# Fitting a nanobody to a polyketide cyclase/dehydrase

A largely nonpolar surface offers few hydrogen bonds or charges to hold a partner in register. That is the problem at this site on a gammaproteobacterial polyketide cyclase/dehydrase, where helix, strand and loop residues form a mostly hydrophobic patch with a few polar side chains. All structures and binding effects here are computed predictions, not experimental findings.

Target sequence: MSQHHIRITQDSARPVGELFAALADHNKLNKVFLIPVRRIRDGQPDVNGAGSVRRMGPPPLGIEETVTAAQADEFIEYRITRNGGPVRNHKGRLDFAATERGSQVTWTIDFEAPLAPIGRALELGLSQALKMGLKRIA

Starting nanobody: QVQLVESGGGLVQAGGSLRLSCAASGFLFGIIAMAWFRRAPGKEREFVAAIIWLDDETFYTDSVKGRFTISRDHAKNTVSLQMNSLRPEDTAVYYCATLRFFRNFDYWGQGTRVTVSA

Predicted complex (target, then binder):
Amino acid sequence: MSQHHIRITQDSARPVGELFAALADHNKLNKVFLIPVRRIRDGQPDVNGAGSVRRMGPPPLGIEETVTAAQADEFIEYRITRNGGPVRNHKGRLDFAATERGSQVTWTIDFEAPLAPIGRALELGLSQALKMGLKRIA
Amino acid sequence: QVQLVESGGGLVQAGGSLRLSCAASGFLFGIIAMAWFRRAPGKEREFVAAIIWLDDETFYTDSVKGRFTISRDHAKNTVSLQMNSLRPEDTAVYYCATLRFFRNFDYWGQGTRVTVSA
Repeated sequence: MSQHHIRITQDSARPVGELFAALADHNKLNKVFLIPVRRIRDGQPDVNGAGSVRRMGPPPLGIEETVTAAQADEFIEYRITRNGGPVRNHKGRLDFAATERGSQVTWTIDFEAPLAPIGRALELGLSQALKMGLKRIA
Repeated sequence: QVQLVESGGGLVQAGGSLRLSCAASGFLFGIIAMAWFRRAPGKEREFVAAIIWLDDETFYTDSVKGRFTISRDHAKNTVSLQMNSLRPEDTAVYYCATLRFFRNFDYWGQGTRVTVSA
């Protein structure tokens, strides 16, 4: 198994509450990834918070990610819980901060892959998609 | 929807060289890597080499490093495997495959046979 790490930081002129709301709503993540994303299970007490699940991608892709912890305007933690293909021990985290000119988000993803080229291809491709997607919504 | 056609296999004596080619056509959206695998008689398919679509970084299994070179032609959507200093243990059917986001290798060619005689 090879280990892979992604870390993308994006500044935004939006207040931290707006940036957080844009990225916390599962049903708006299609604006980041340009693929279908839909909440399929509500969290409690926040429908997009801890315990919530999203399905990402058109059929038959359909990977499922579960929010494991969240704090408004501060962070979101999640992991793949179904259909991640060859990926193992996936963990994702968004950290939010207010800045003098608006806000900033840092998106960190860690995962393992059975072959280095699988992991590296995914690392590069996902990093590029996140960079472009965060710029689009920032 | 992706079609992969391998070519360039054949019979060669140990120490010789062959160049395999894989032409990709159809719906190529979402590919993040292409790879060569091989299956020797009586064995399971094993990874040989890969090239990452975004930056052309290459990977090789240890037994072929320094002897095999994977490359691609961006204009023709072809991937090639230059195999030098061939050994009898390189005898196998060689397969080209594509990798997409969060998928295992999902499209495969029919394979091209390489036989290396002692």

Each trial mutates the reference, the best design so far. Residues belong to the binder unless marked as the target's.

## 1. Arg100→Leu

Arg100, in CDR3, has no stable contact with the target. Once leucine is in its place, predicted affinity is lower, so arginine stays. Leucine makes no lasting contact either, leaving the loss unexplained.

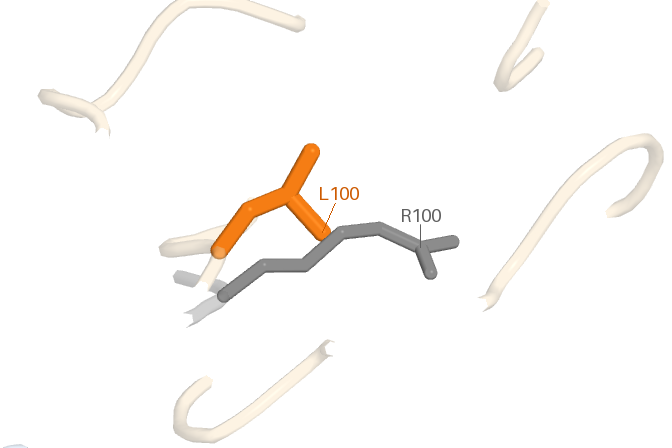
Arg100→Leu, with the old side chain gray and the new one orange; target residues, blue in close-ups, are too distant to appear. Dashes in these pictures mark polar contacts in a single prediction; the text follows the consensus of the predictions, so the two can differ.

## 2. Trp53→Ile and Asp55→Asn

In CDR2, Trp53 has no steady partner, while Asp55 rests against target Leu124. The predicted effect on affinity is beneficial, and both mutations enter the reference. Ile53 remains unengaged, Asn55 grazes target Arg120 and Leu124, and binder Glu57 gains packing against that arginine. Removing a charge beside leucine may help, but neither mutation is tested alone.

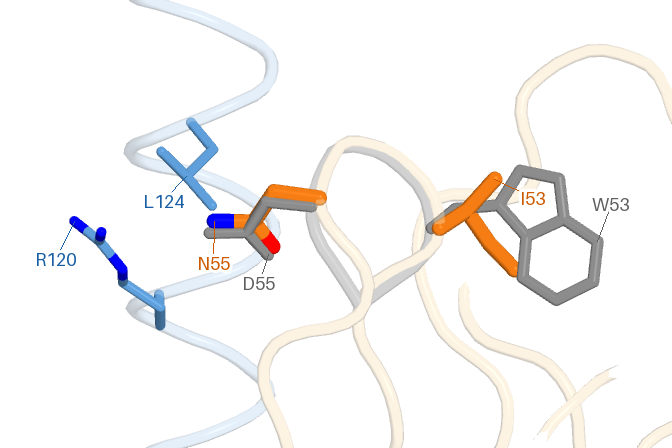
Trp53→Ile and Asp55→Asn, with target Arg120 and Leu124.

## 3. Leu99→Arg and Asn104→Gly

In CDR3, Leu99 lies against target Ile118, and Asn104 brushes target Pro86 and Ile118. The modelled complex is likely far looser than with the reference, and both mutations are dropped. No reliable binding geometry emerges. A charge beside nonpolar surface could be responsible, as could glycine's added flexibility.

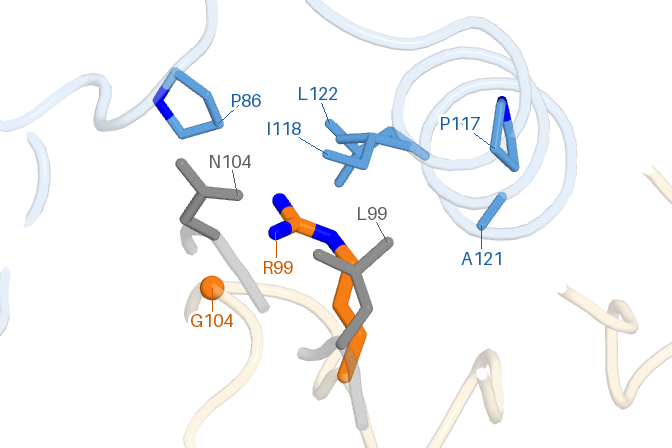
Leu99→Arg and Asn104→Gly, with target Pro86, Pro117 and Ile118.

## 4. Ile32→Met and Leu54→Phe

Ile32 of CDR1 meets target Ala121, and Leu54 of CDR2 meets target Leu124. Next to the reference, this variant is predicted to bind worse and is set aside. Met32 reaches target Ala121 and Leu122, while Phe54 shifts to target Gly125. Either new shape may fit the helix less comfortably.

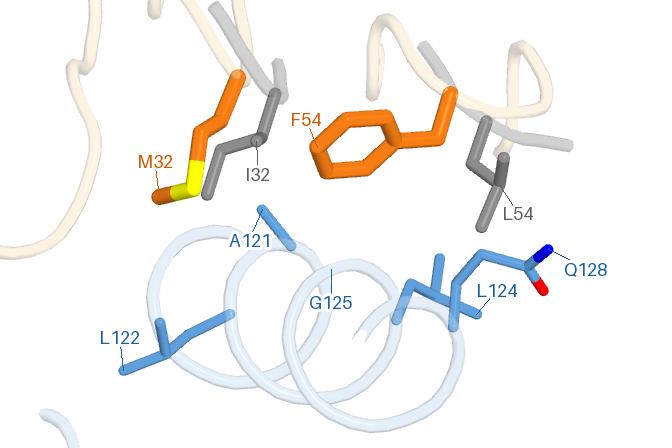
Ile32→Met and Leu54→Phe, with target Ala121, Leu122, Leu124 and Gly125.

## 5. Ala33→Leu

Ala33, in CDR1, only just reaches target Ala121. With leucine in the sequence, computed affinity is higher, and this becomes the reference. Leu33 nestles against target Pro117, Ile118 and Ala121, probably filling nonpolar space that a methyl group leaves open. Binder Ile52 trades target Pro117 for target Arg120 and Leu124, and binder Phe102 gains a backbone hydrogen bond with target Gly85.

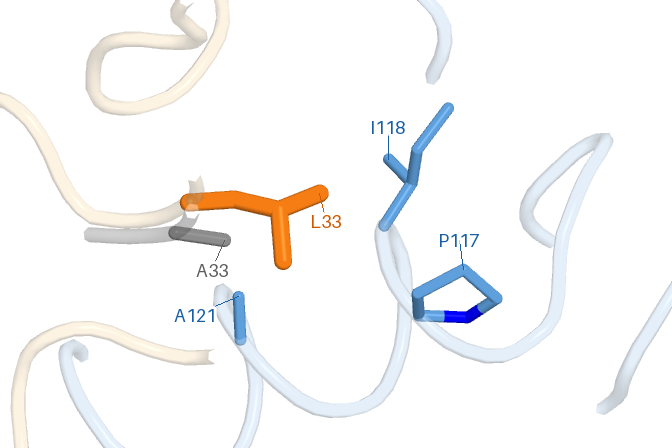
Ala33→Leu, with target Pro117, Ile118 and Ala121.

## 6. Ile52→Tyr and Glu57→Ile

In CDR2, Ile52 contacts target Arg120, Ala121 and Leu124, while Glu57 leans on that arginine and forms a salt bridge with it. The expected effect on affinity is strongly detrimental, so the reference stands. The variant cannot be placed with confidence. Isoleucine cannot keep the salt bridge and tyrosine may crowd the helix, but their contributions are not separated.

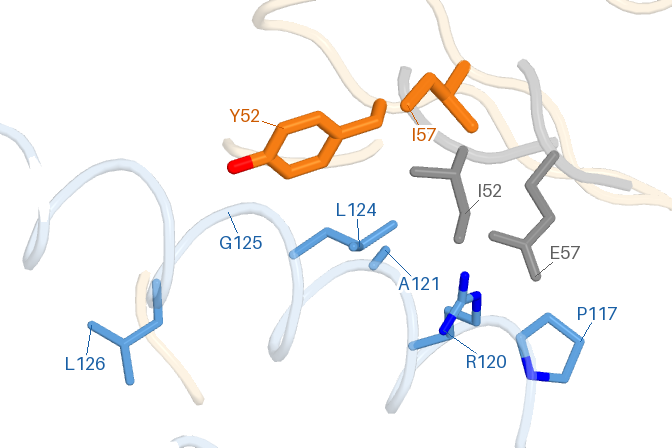
Ile52→Tyr and Glu57→Ile, with target Arg120, Ala121 and Leu124.

## 7. Ile32→Thr and Leu54→Phe

Ile32 now touches target Ala121 and Leu122, and Leu54 touches target Leu124 and Gln128. The modelled complex is likely about as tight as with the reference, which is retained. Thr32 skims target Ala121 and Phe54 settles against it. Binder Leu33 loses that alanine, and binder Phe101 loses target Leu126. Phe54 thus seems tolerable here, although a different reference and partner mutation prevent blaming trial 4 on methionine alone.

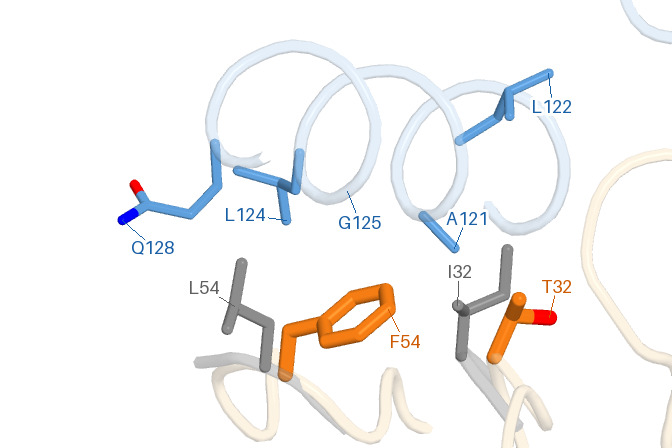
Ile32→Thr and Leu54→Phe, with target Ala121, Leu122, Leu124 and Gln128.

## 8. Phe102→Asn and Asn104→Tyr

Phe102 of CDR3 sits among target Ile63, Ile80, Gly84, Val87, Leu122 and Leu126; Asn104 rests on target Gly85. Against the reference, the variant is predicted to bind worse and is discarded. Asn102 keeps target Ile63 and the backbone bond to target Gly85, adding a hydrogen bond to the backbone of target Leu61. Tyr104 meets target Pro86 and Pro114. These additions may not repay the lost hydrophobic packing, though either mutation could contribute.

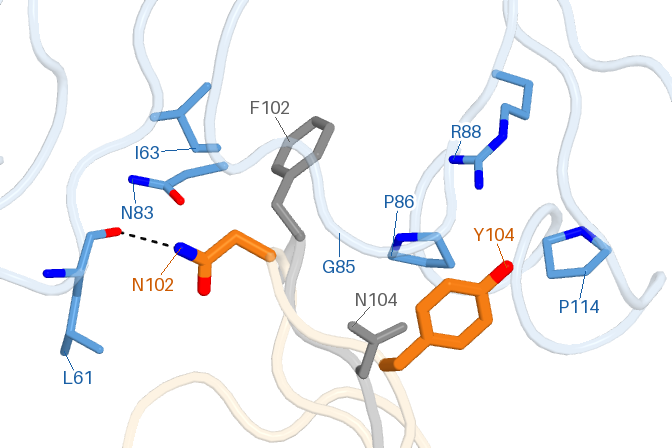
Phe102→Asn and Asn104→Tyr, with target Leu61, Ile63, Gly85, Pro86 and Pro114.

## 9. Ile52→Val and Asp106→Ser

Ile52 spans target Arg120, Ala121 and Leu124, whereas Asp106 of CDR3 has no regular partner. Once both mutations are in, predicted affinity is essentially unchanged, and neither is kept. Val52 retains only target Ala121, and Ser106 stays unengaged. Isoleucine's extra reach appears dispensable.

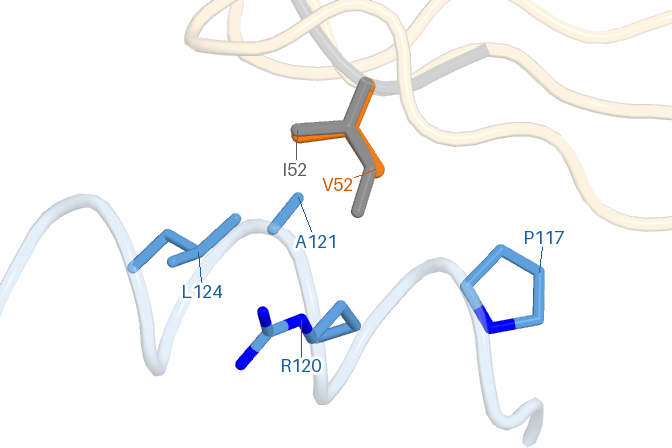
Ile52→Val, with target Pro117, Arg120, Ala121 and Leu124.

## 10. Arg100→Leu

Arg100 still lacks a persistent target contact. No effect on affinity is expected, and the reference holds. Leucine again finds no partner. The difference from trial 1 may reflect the changed background, but the contacts do not explain it.

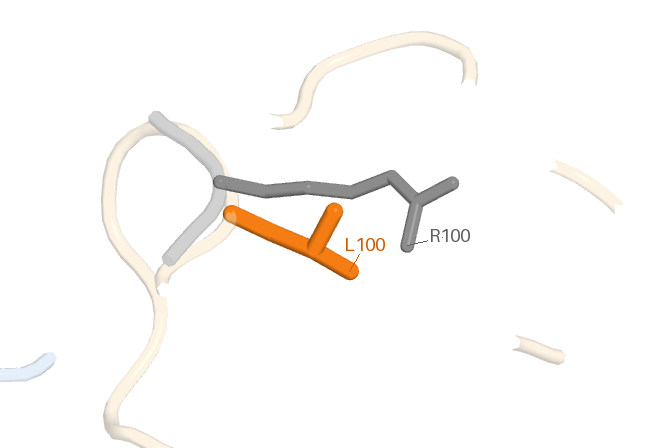
Arg100→Leu, with no target residue near enough to draw.

## 11. Leu33→Ala and Leu99→Arg

Leu33 covers target Pro117, Ile118 and Ala121, sharing the isoleucine with binder Leu99. The computed complex is likely much looser than with the reference, so both leucines stay. No dependable pose results. The pair undoes the gain of trial 5 and, as in trial 3, may push a charge against hydrophobic surface.

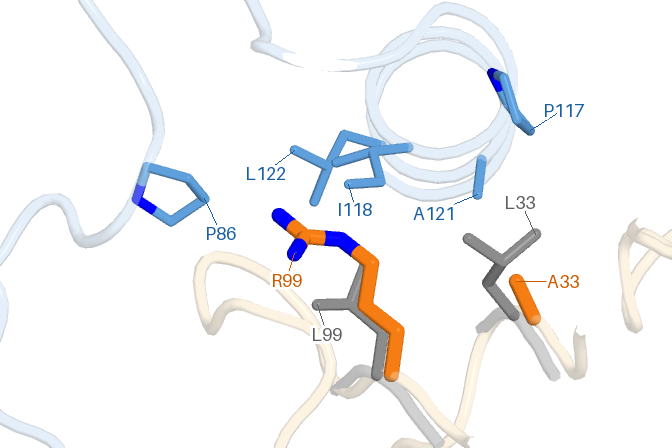
Leu33→Ala and Leu99→Arg, with target Pro117, Ile118 and Ala121.

## 12. Phe29→Ser and Phe101→Pro

Phe29 of CDR1 makes no sustained contact, while Phe101 of CDR3 lies on target Gly125 and Leu126. This variant is predicted to bind better than the reference and replaces it. Ser29 has no steady partner and Pro101 merely brushes target Leu122, so contacts do not account for the gain. Proline might stiffen the loop favorably, but serine could also matter.

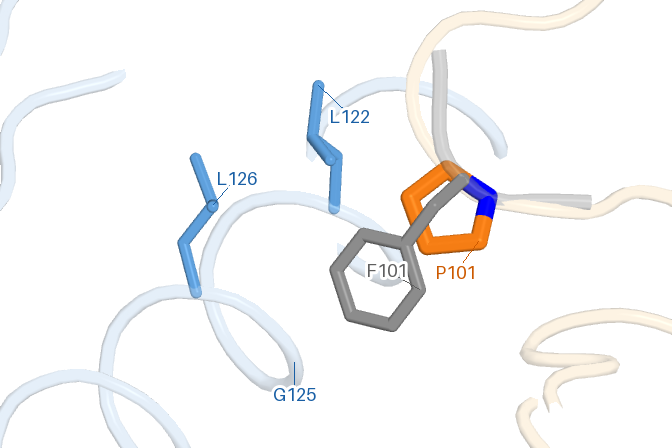
Phe101→Pro, with target Leu122, Gly125 and Leu126.

## 13. Leu33→Ala and Leu99→Lys

Both leucines touch target Ile118, and Leu33 also meets target Pro117 and Ala121. With these mutations in place, modelled affinity is far lower, and neither carries forward. Ala33 scarcely reaches target Ala121, Lys99 lies against target Ile118, and binder Ile52 loses target Arg120 and Leu124. Lost packing and a poorly solvated charge plausibly combine.

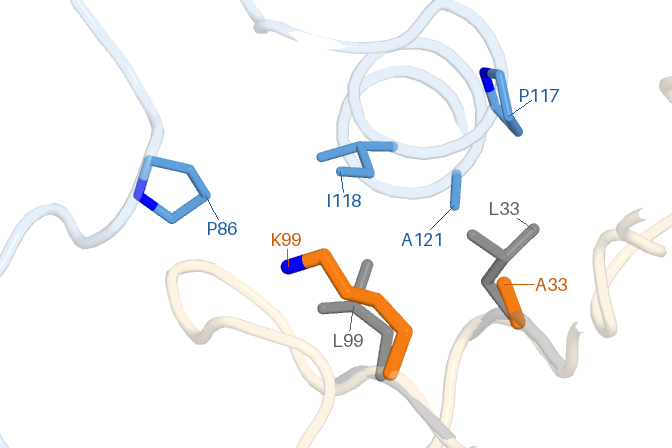
Leu33→Ala and Leu99→Lys, with target Pro117, Ile118 and Ala121.

## 14. Phe102→Trp

Phe102 occupies the pocket lined by target Ile63, Ile80, Val87, Leu122 and Leu126. No appreciable effect on affinity is expected, so phenylalanine remains. Tryptophan keeps those partners, adds target Gly84 and His90, and forms a backbone hydrogen bond with target Gly85. The pocket apparently accepts a larger ring without rewarding it.

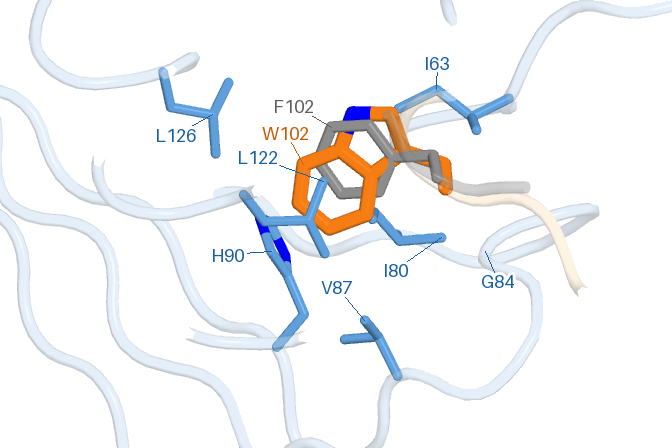
Phe102→Trp, with target Ile63, Ile80, Val87, His90, Leu122 and Leu126.

## 15. Ile52→Val

Ile52 still contacts target Arg120, Ala121 and Leu124. The predicted complex is likely no tighter or looser than with the reference, which stays. Valine holds only target Ala121, supporting the inference from trial 9 that a smaller branched side chain suffices.

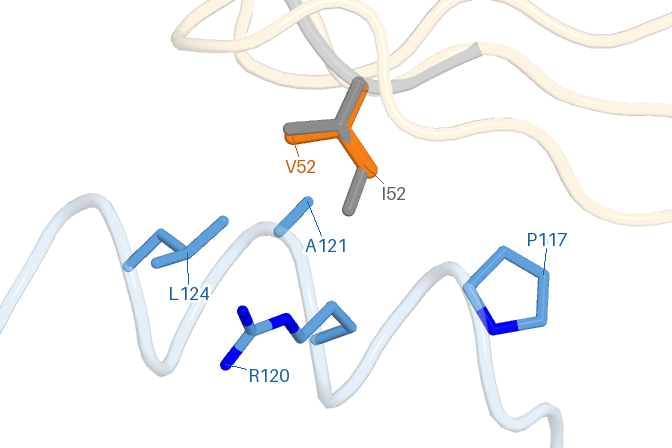
Ile52→Val, with target Arg120, Ala121 and Leu124.

## 16. Leu99→Ala

Leu99 rests against target Ile118. Next to the reference, the variant is predicted to bind about equally well and is not adopted. Ala99 loses that contact. Binder Asn104 gains target Pro86, while binder Ile32 and Phe47 lose target Leu122 and Leu115, respectively. Any earlier penalty at position 99 therefore probably comes from added charge or length rather than missing leucine.

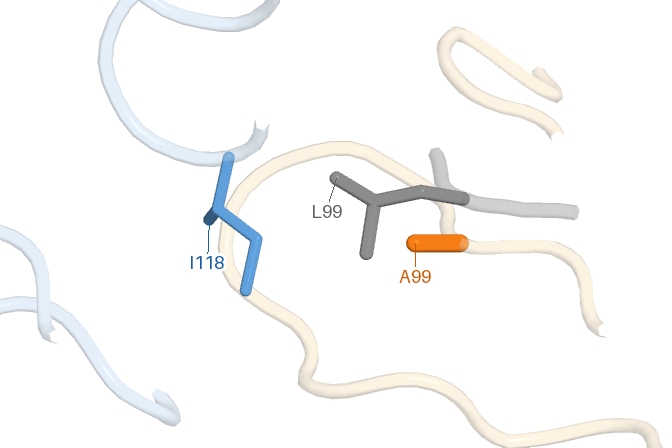
Leu99→Ala, with target Ile118.

## 17. Leu54→His and Phe102→Leu

Leu54 touches target Leu124 and Gln128, and Phe102 fills its hydrophobic pocket. Once both mutations are present, computed affinity is much lower, and the reference is kept. His54 retains target Leu124 and hydrogen-bonds to target Gln128. Leu102 keeps target Ile63, Val87 and Leu122 but misses target Ile80 and Leu126. An underfilled pocket is a plausible cause, though histidine's polarity may contribute.

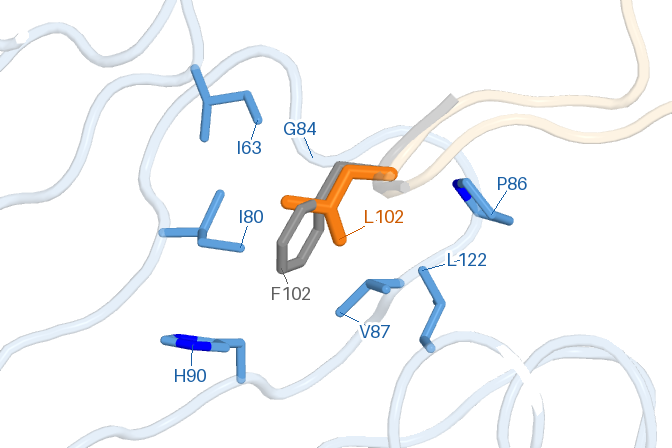
Phe102→Leu, with target Ile63, Ile80, Val87 and Leu122.

## What this target wants from a binder

The best design comes from trial 12 and carries Phe29→Ser, Ala33→Leu, Trp53→Ile, Asp55→Asn and Phe101→Pro. It is predicted to bind far better than the start, with a confidently modelled interface.

Final nanobody: QVQLVESGGGLVQAGGSLRLSCAASGFLSGIILMAWFRRAPGKEREFVAAIIILNDETFYTDSVKGRFTISRDHAKNTVSLQMNSLRPEDTAVYYCATLRPFRNFDYWGQGTRVTVSA

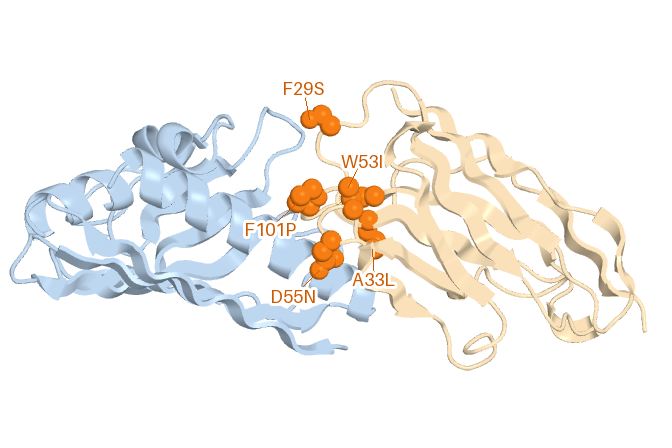
The final complex, with the target pale blue, the binder pale orange and side chains that differ from the start as orange spheres.

The predictions favor hydrophobic packing in two places. Position 33 prefers leucine to alanine against target Pro117, Ile118 and Ala121, the only gain traced to a single mutation. Position 102 appears to want an aromatic side chain, phenylalanine or tryptophan, in the pocket around target Ile63, Ile80 and Val87.

Around these, the favored design keeps Glu57 paired with target Arg120, and either isoleucine or valine serves at position 52. Binder Ile32 and Leu54 add helix packing, while Phe47, Ala50, Phe59 and Phe105 line the interface but remain untested. Position 99 accepts leucine or alanine.

The predictions argue against arginine or lysine at 99, asparagine or leucine at 102, and tyrosine at 52 combined with loss of the salt bridge, although each warning rests on paired mutations. Overall, they favor well-fitted nonpolar side chains, and extra contacts or hydrogen bonds alone do not ensure a gain.